# Tuning a minibinder against MoaE, side chain by side chain

The chemical problem at this site is that greasy and charged groups sit close together. A binder has to cover aromatic, proline and leucine side chains without stranding the nearby glutamates, lysines and arginines, which need water or a polar partner. The target is bacterial MoaE, a molybdenum cofactor biosynthesis protein, and the binder is a helical design of 91 residues. All structures and effects here come from computation, not experiment.

Target sequence: MDRAHDLPQIFAVLLRPGVAIQPEELDTFVRGAGEGAVVTFAGIVRPLENGKPIEGLEYEWHATLAERELQKVVRDVASRYNLLRAACAHRTGFVAVGEPAVYIAVSALHRQAAFEACAALITELKRQVPIWKVVRGADFSGYRYLEEENHAIH

Starting binder: MTFEEAKQIARELLKEAKTRADFLSIWYVVAKDYIEDNGITDPKEKREVVSVLREIVAEYAELKGAYELAKQLKEHPEKYIDLILNFQGAF

Here is the predicted structure of the unmutated complex.
Amino acid sequence: MDRAHDLPQIFAVLLRPGVAIQPEELDTFVRGAGEGAVVTFAGIVRPLENGKPIEGLEYEWHATLAERELQKVVRDVASRYNLLRAACAHRTGFVAVGEPAVYIAVSALHRQAAFEACAALITELKRQVPIWKVVRGADFSGYRYLEEENHAIH
Amino acid sequence: MTFEEAKQIARELLKEAKTRADFLSIWYVVAKDYIEDNGITDPKEKREVVSVLREIVAEYAELKGAYELAKQLKEHPEKYIDLILNFQGAF
């Protein structure tokens, strides 16, 4: 690699409660950089949690720290895989079953880097961005990780 | 950074904390930053970092009127230390 400007362009945002993802905005952001590949990912709120129907997920966050960490993760992955551009939007507040909660778009010169980077970004977002899930159903709620902890203690 | 500096960073951020997510997020990020900055790999050492920071978070939860959270952190410390150590993302 011999590019003098090895800083990929990134766009990473936490959307205010009630604001839906606009995938076209992210798709447009990652195009036009001489890319040979674009890979996208949409994380959809699934209808079951531990076998029980749910209405959606409530995403809770620290307004400043969560976005800082999201931007850091996107930048780090984009650098590691030599991406041309990378974009991520994550919803906050209530997201209903069937709606996307997160959208990722990455562009690279070649397909292998684009696929690998997208997968790494999903993993690193899960590991590093402090967004806390509350499962929302008709008669229950709770943090996802606390429910798993309580199950193990039984 | 030093652990005393990490504790001070936590206190400064906690002054503006309002929600349960604020307290948990500050706890997580400060612990992670300190552990990574110091190259800590020993699980017992990681747990000790998280455990000491819990005390500061519980203190500020009480000061800021988050009384149920403060109670939970005091009565179930191992549960919440495990939550912070085993964080697996929000997606």

The binder's second helix runs across target Trp132, Pro130, His62 and Leu65, and its Lys32 and Asp33 form salt bridges with target Glu69 and Arg68, respectively. The fifth helix also meets target Trp132, and the tail that follows ends in binder Phe91, against target Val102 and Leu125.

Each round modifies the baseline, meaning the best design so far. Changes carry forward only if they improve predicted binding.

## Round 1: Phe91 to Tyr

Compared with the baseline, the Phe91 to Tyr variant is predicted to bind about equally well. The pose shifts, and the new ring keeps target Val102 and Lys126 while trading His90 and Leu125 for Ile122. The backbone hydrogen bond to target Lys133 goes too. The site seems to accommodate a hydroxyl without rewarding it, so Phe91 stays.

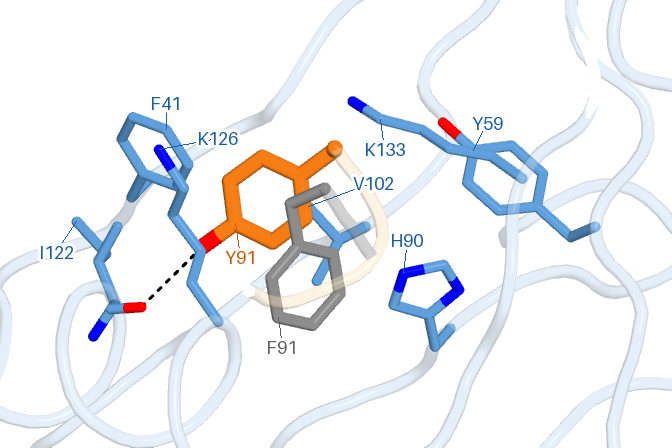
Phe91 to Tyr, with the old side chain gray, the new one orange and target residues, including Val102, Ile122 and Lys126, blue. Here and below, any dashes link polar atoms that lie close in one sampled model; the text follows the consensus of the predictions, so the two can differ.

## Round 2: Leu13 to Ala

As a variant of the baseline, Leu13 to Ala is a weaker predicted binder. Neither residue makes steady target contact from this spot in the first helix. Elsewhere, binder Tyr28 loses its contact with target Pro130, while binder Arg20 gains a salt bridge to target Glu60 and binder Lys32 meets target Gln128. The cost is presumably indirect, perhaps through looser packing within the binder.

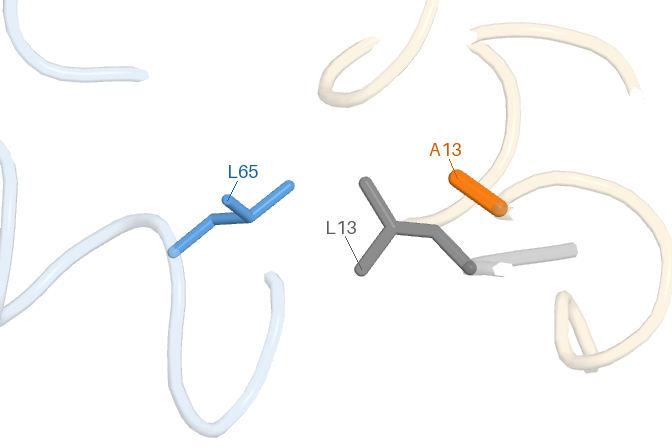
Leu13 to Ala, shown with target Leu65.

## Round 3: Ala21 to His, Ser25 to Trp, Leu83 to Ile

The predicted affinity with these changes trails the baseline's by a wide margin. Originally, binder Ala21 fits against target Glu60 and Trp61, while binder Ser25 hydrogen bonds to target Trp132 and binder Leu83 leans on that same residue. The variant has no reliable bound pose. Large rings replacing small side chains could crowd the interface, but no single change can be blamed.

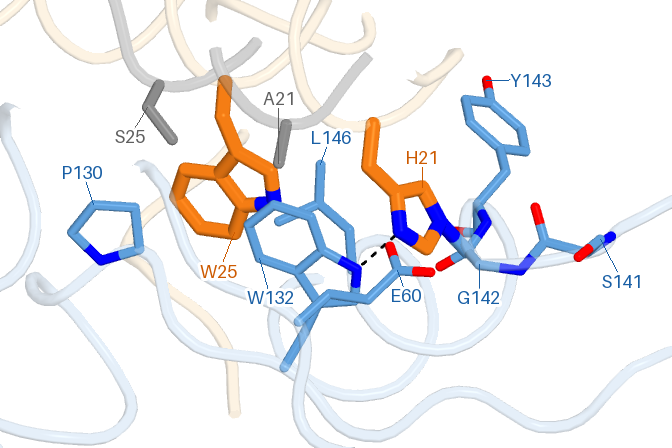
Ser25 to Trp and Ala21 to His, with target Glu60, Pro130, Trp132 and Tyr143.

## Round 4: Asp82 to Arg, Phe87 to Tyr, Phe91 to Leu

With this set, the binder is expected to hold the target less tightly. Binder Tyr87 keeps the old ring's contacts and adds hydrogen bonds to the backbone of target Val129 and Ile131. Binder Leu91 keeps target Val102 and picks up Gly43, but loses His90, Leu125 and Lys126. Position 82 has no steady contact either way. Losing the terminal ring may outweigh the new bonds, though this round cannot separate the effects.

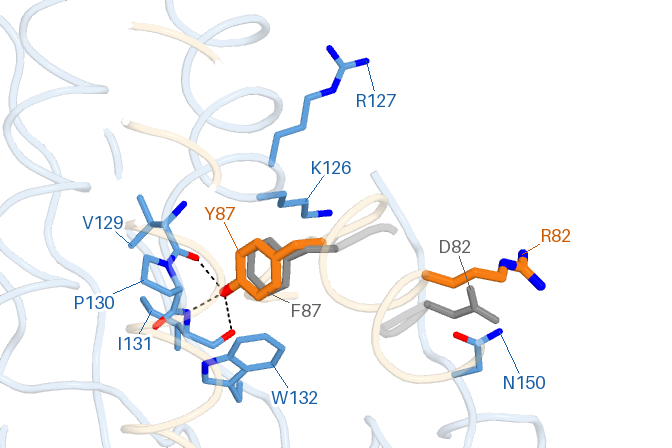
Phe87 to Tyr and Asp82 to Arg, with target Val129, Pro130, Ile131 and Trp132.

## Round 5: Tyr80 to Glu, Phe87 to Gln, Phe91 to Tyr

Checked in silico, this combination looks like a wash. The pose shifts and binder position 80 lets go of target Leu146. Binder Gln87 covers less surface than phenylalanine, but still touches target Trp132 and hydrogen bonds to the Val129 backbone. Binder Tyr91 reaches target Tyr59 and hydrogen bonds to His90. Polar gains may balance the lost packing, and the baseline stands.

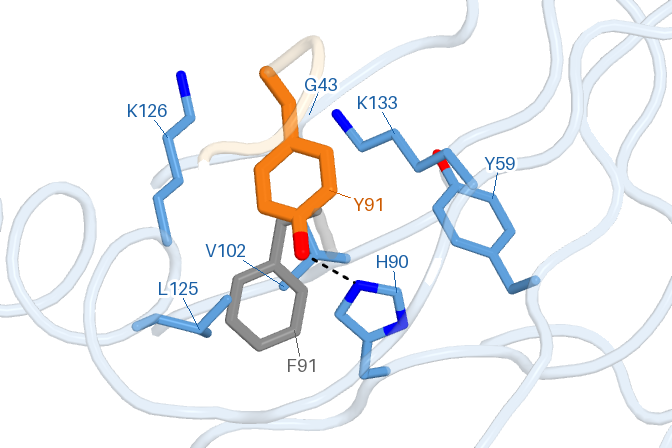
Phe91 to Tyr, with the old binder laid onto the new pose, among target Tyr59, His90, Leu125 and Lys126.

## Round 6: Ala21 to Met, Val29 to Trp, Asp33 to Trp

Predicted binding under these changes is severely impaired. In the baseline, binder Val29 sits against target Leu65 and Glu69, and binder Asp33 pairs with target Arg68. The variant cannot be placed on the target with confidence. It removes that negative charge and adds bulk at all three contact positions, either of which could unseat the helix.

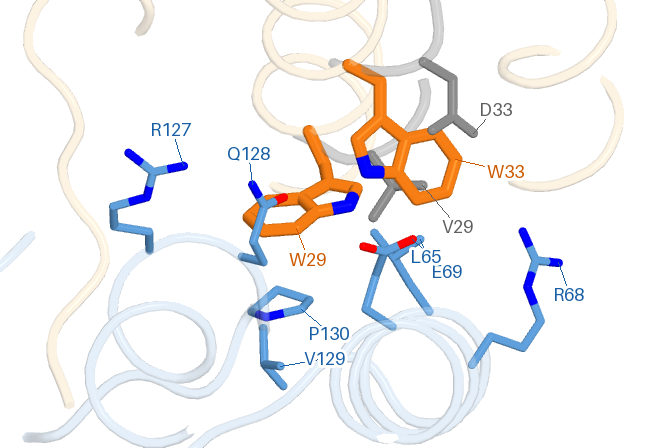
Val29 to Trp and Asp33 to Trp, with target Leu65, Arg68 and Glu69.

## Round 7: Gln88 to Leu

Set against the baseline, Gln88 to Leu is predicted to bind far worse. The glutamine only grazes target Lys126 and Arg127, yet the leucine variant yields no dependable pose. Such light contact does not explain the size of the loss. A polar side chain may help the binder's tail keep its shape.

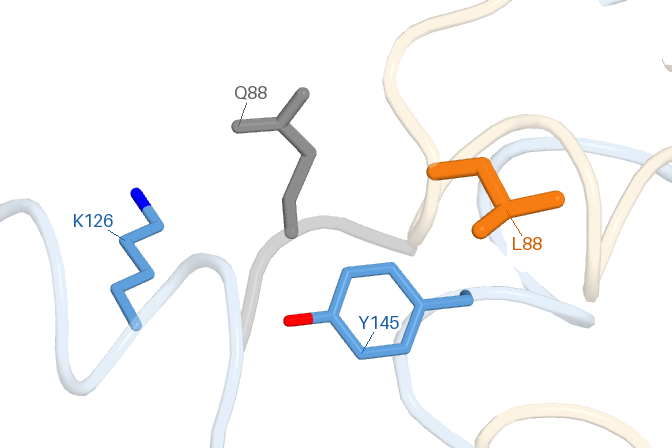
Gln88 to Leu, laid onto the earlier design's pose, with target Lys126 and Tyr145.

## Round 8: Leu13 to Tyr, Asp22 to Thr, Asp82 to Glu

This variant is a weaker predicted binder than the baseline. Unlike leucine, binder Tyr13 reaches target His62 and Leu65. Binder Thr22 keeps the aspartate's contact with target His62, and position 82 still has no steady partner. In the shifted pose, binder Ala21 gains a backbone hydrogen bond to target Trp132, and binder Glu36 pairs with target Lys72. These gains leave the result unexplained, a reminder that extra contacts need not mean a better fit.

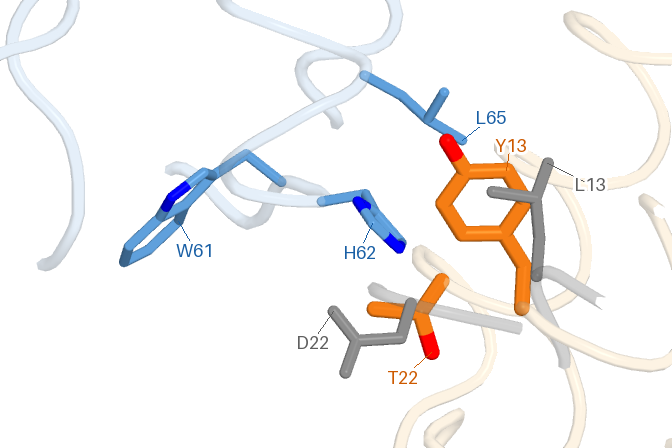
Asp22 to Thr and Leu13 to Tyr, with target Trp61, His62 and Leu65.

## Round 9: Ile26 to Leu

The computed affinity with Ile26 to Leu falls far below the baseline's. Isoleucine nestles against target His62 and Leu65, whereas leucine gives no convincing complex. The two are isomers and similarly greasy, so shape is the likely issue: moving the branch one carbon outward may spoil the packing.

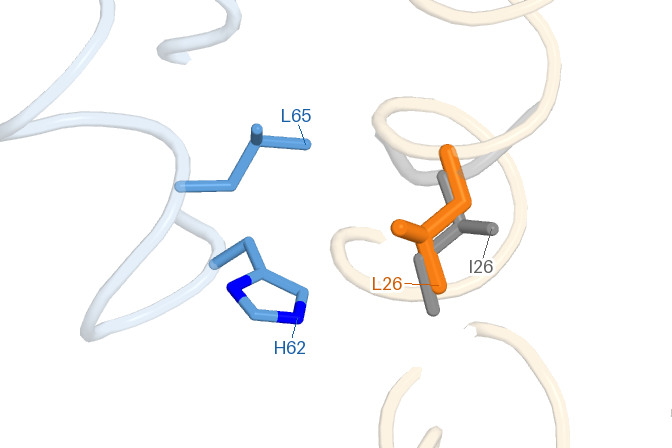
Ile26 to Leu, with target His62 and Leu65.

## Round 10: Ser25 to Lys, Gln88 to Asn, Phe91 to Leu

With these changes, the binder is expected to bind much less avidly. No trustworthy pose emerges. A long, charged lysine may not fit where binder Ser25 tucks against target Pro130 and Trp132. However, the tail also loses its terminal ring and has its glutamine shortened, so the cause remains open.

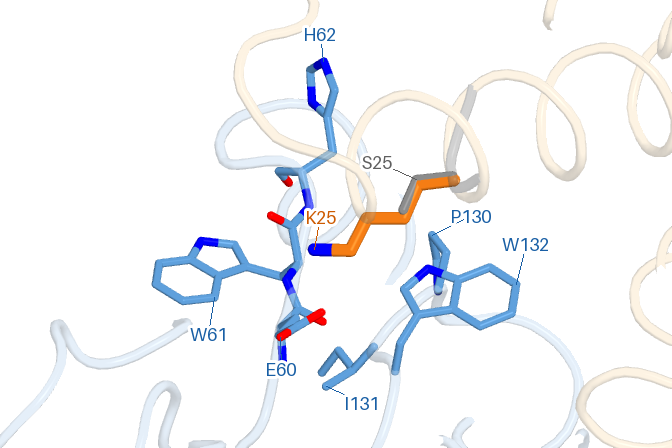
Ser25 to Lys, laid onto the earlier design's pose, with target Glu60, Pro130 and Trp132.

## Round 11: Asp82 to Glu, Phe87 to Leu, Gly89 to Met

In silico, this set comes out about even with the baseline. Binder Leu87 holds on to target Trp132 but gives up Arg127, Val129 and Pro130. Binder Met89 loses glycine's backbone hydrogen bond to target Lys126, and position 82 remains unengaged. The pose shifts and binder Tyr28 gains a hydrogen bond to the target Gln128 backbone, which may partly compensate. Nothing carries forward.

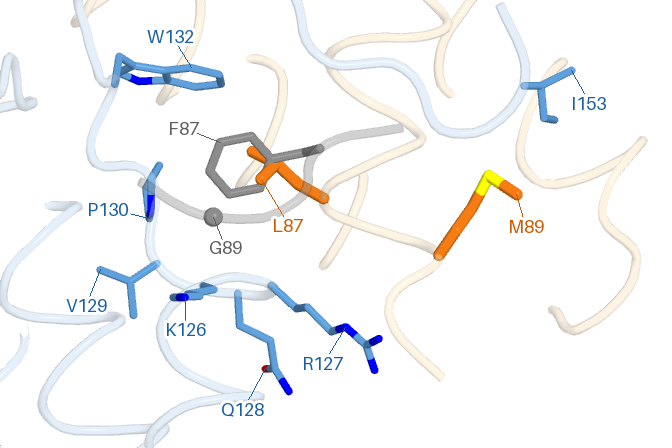
Phe87 to Leu and Gly89 to Met, with target Lys126, Val129, Pro130 and Trp132.

## Round 12: Leu24 to His, Lys79 to Gly, Ile84 to Tyr

Modelled binding under this combination is badly impaired. Beforehand, binder Leu24 rests on target Trp132, binder Ile84 just brushes it, and binder Lys79 touches target Leu146. Afterwards, the binding geometry is uncertain. More polar rings may suit the tryptophan's surroundings poorly, and glycine may loosen the fifth helix.

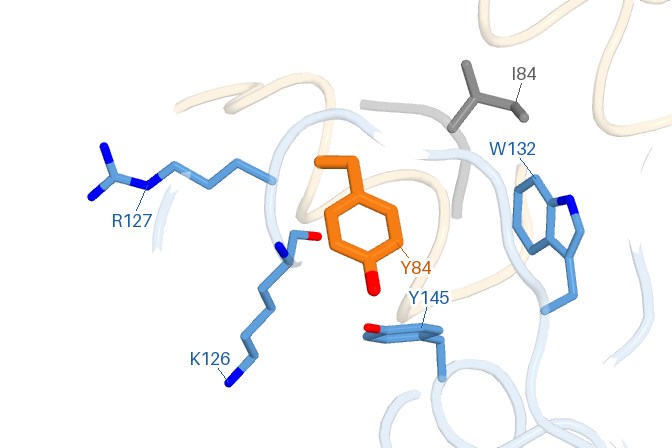
Ile84 to Tyr, laid onto the earlier design's pose, with target Trp132 and Tyr145.

## Round 13: Tyr28 to Asn

Weighed against the baseline, Tyr28 to Asn has roughly equivalent predicted binding. The tyrosine hydrogen bonds to the backbone of target Arg127 and lies against Gln128 and Pro130, while asparagine only skims that patch. As the pose shifts, binder Lys32 gains a hydrogen bond to the target Gln128 backbone, and binder Lys79 pairs with target Glu149. The tyrosine's contacts thus seem replaceable, but a tie leaves it in place.

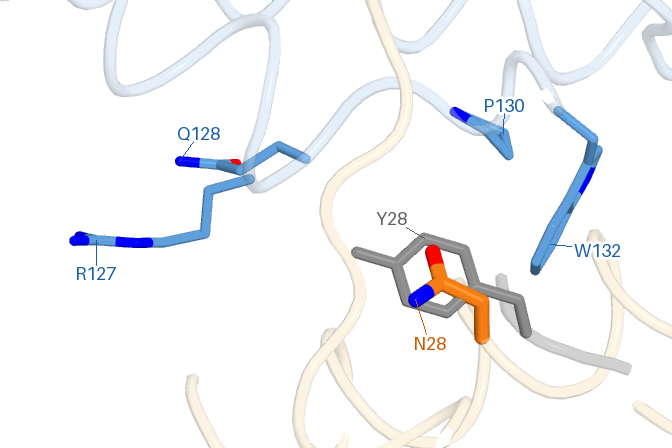
Tyr28 to Asn, with target Arg127, Gln128, Pro130 and Trp132.

## Round 14: Tyr28 to Ile, Val29 to Phe, Asp33 to Glu

The affinity predicted for this set lags far behind the baseline's. There is no reliable pose to inspect. Binder position 33 keeps the charge that pairs with target Arg68, though on a longer arm. As in round 6, a ring replaces binder Val29 beside target Leu65 and Glu69, so crowding is plausible, but neither round isolates it.

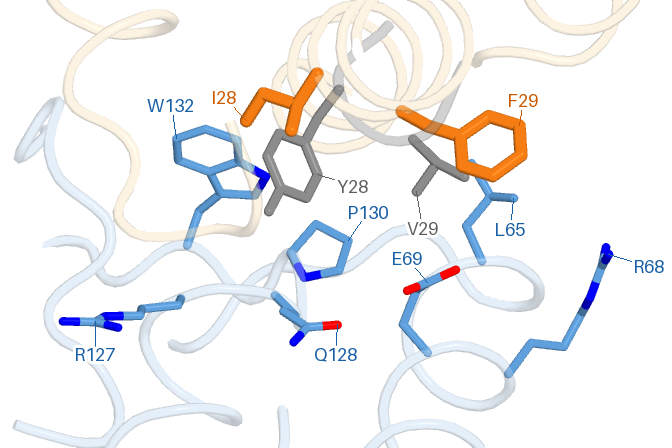
Tyr28 to Ile and Val29 to Phe, with target Leu65, Glu69, Gln128 and Pro130.

## Round 15: Ala21 to Ile, Asp22 to Thr, Lys79 to Gln

With these three changes, the binder is expected to grip the target far more weakly. The original residues touch target Glu60, Trp61, His62 and Leu146, and the variant finds no clear placement. Every set that enlarges binder Ala21 fares this way, which suggests limited room, although other changes always come along.

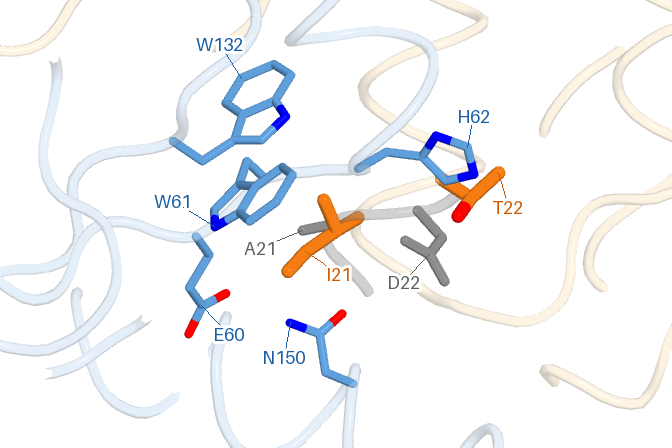
Ala21 to Ile and Asp22 to Thr, with target Glu60, Trp61 and His62.

## Round 16: Tyr28 to Phe, Glu62 to Leu, Tyr67 to Lys

Checked in silico, this combination looks like an upgrade. Binder Phe28 gives up the hydrogen bond to the target Arg127 backbone but keeps the ring against Gln128 and Pro130, and proline is a good partner for an aromatic face. Binder Phe91 also gains contact with target Phe41. Binder positions 62 and 67, in the third and fourth helices, make no steady target contact before or after, but might act through the fold. The credit belongs to the set, and all three enter the baseline.

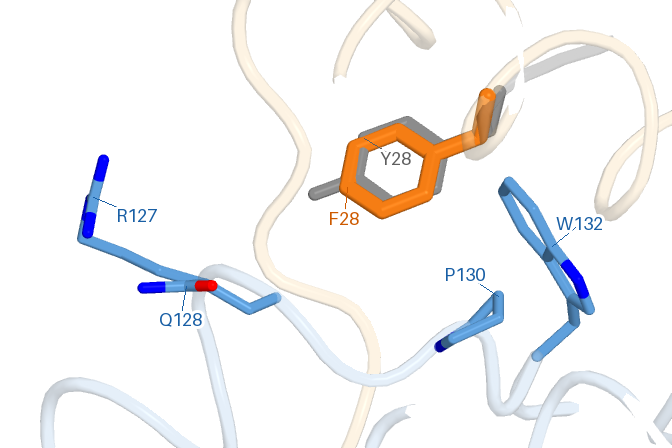
Tyr28 to Phe, with target Arg127, Gln128, Pro130 and Trp132.

## Round 17: Trp27 to Tyr

Predicted binding under Trp27 to Tyr is improved over the new baseline, and the change is kept. Although this position lies in the second helix, neither ring steadily touches the target, so contacts do not explain the gain. The smaller ring may let the helix settle better within the binder.

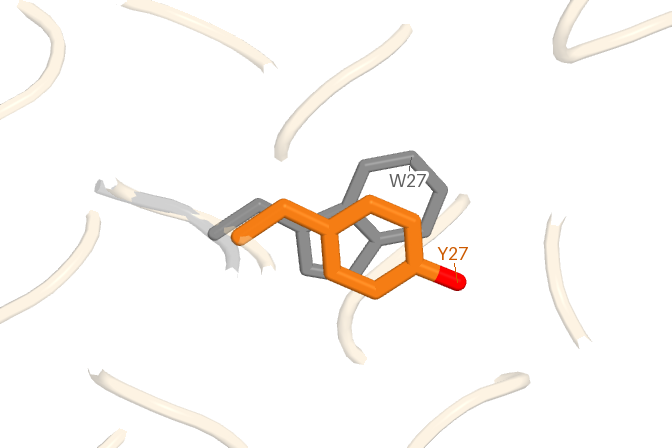
Trp27 to Tyr, with no target residue close enough to be drawn.

## The resulting design

The best design overall combines Trp27 to Tyr, Tyr28 to Phe, Glu62 to Leu and Tyr67 to Lys. Its interface is confidently modelled, and it is predicted to bind far better than the starting design.

Final binder: MTFEEAKQIARELLKEAKTRADFLSIYFVVAKDYIEDNGITDPKEKREVVSVLREIVAEYALLKGAKELAKQLKEHPEKYIDLILNFQGAF

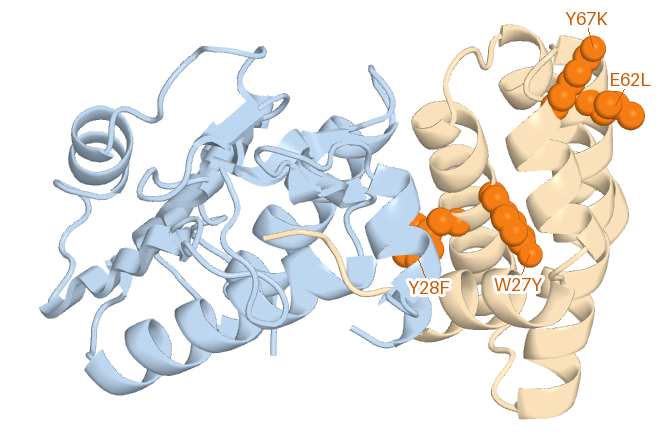
The whole final complex, with the target pale blue, the binder pale orange and side chains that differ from the start as orange spheres.

## What MoaE wants from a binder

The predictions favor a closely fitting second helix. That means small side chains at binder positions 21 and 25, with serine hydrogen bonding to target Trp132, and aliphatic ones at 24, 26 and 29. The best design puts Phe28 over target Gln128 and Pro130, with no apparent need for a hydroxyl. Further along, binder Lys32, Asp33 and Glu36 complement target Glu69, Arg68 and Lys72, respectively.

In the tail, the predictions favor glutamine at 88 and an aromatic ring at 91, which ends up among target Phe41, Val102, Ile122 and Leu125. Binder Leu83 and Phe87 help cover target Trp132, though position 87 accepts leucine or glutamine in some combinations.

The clearest things to avoid are leucine at 26 or 88 and alanine at 13, each of which lowers predicted binding alone. Extra bulk at 21, 25 or 29 also looks risky, on the weaker evidence of combined changes. Positions without steady target contact deserve attention as well, since the predictions favor tyrosine over tryptophan at 27.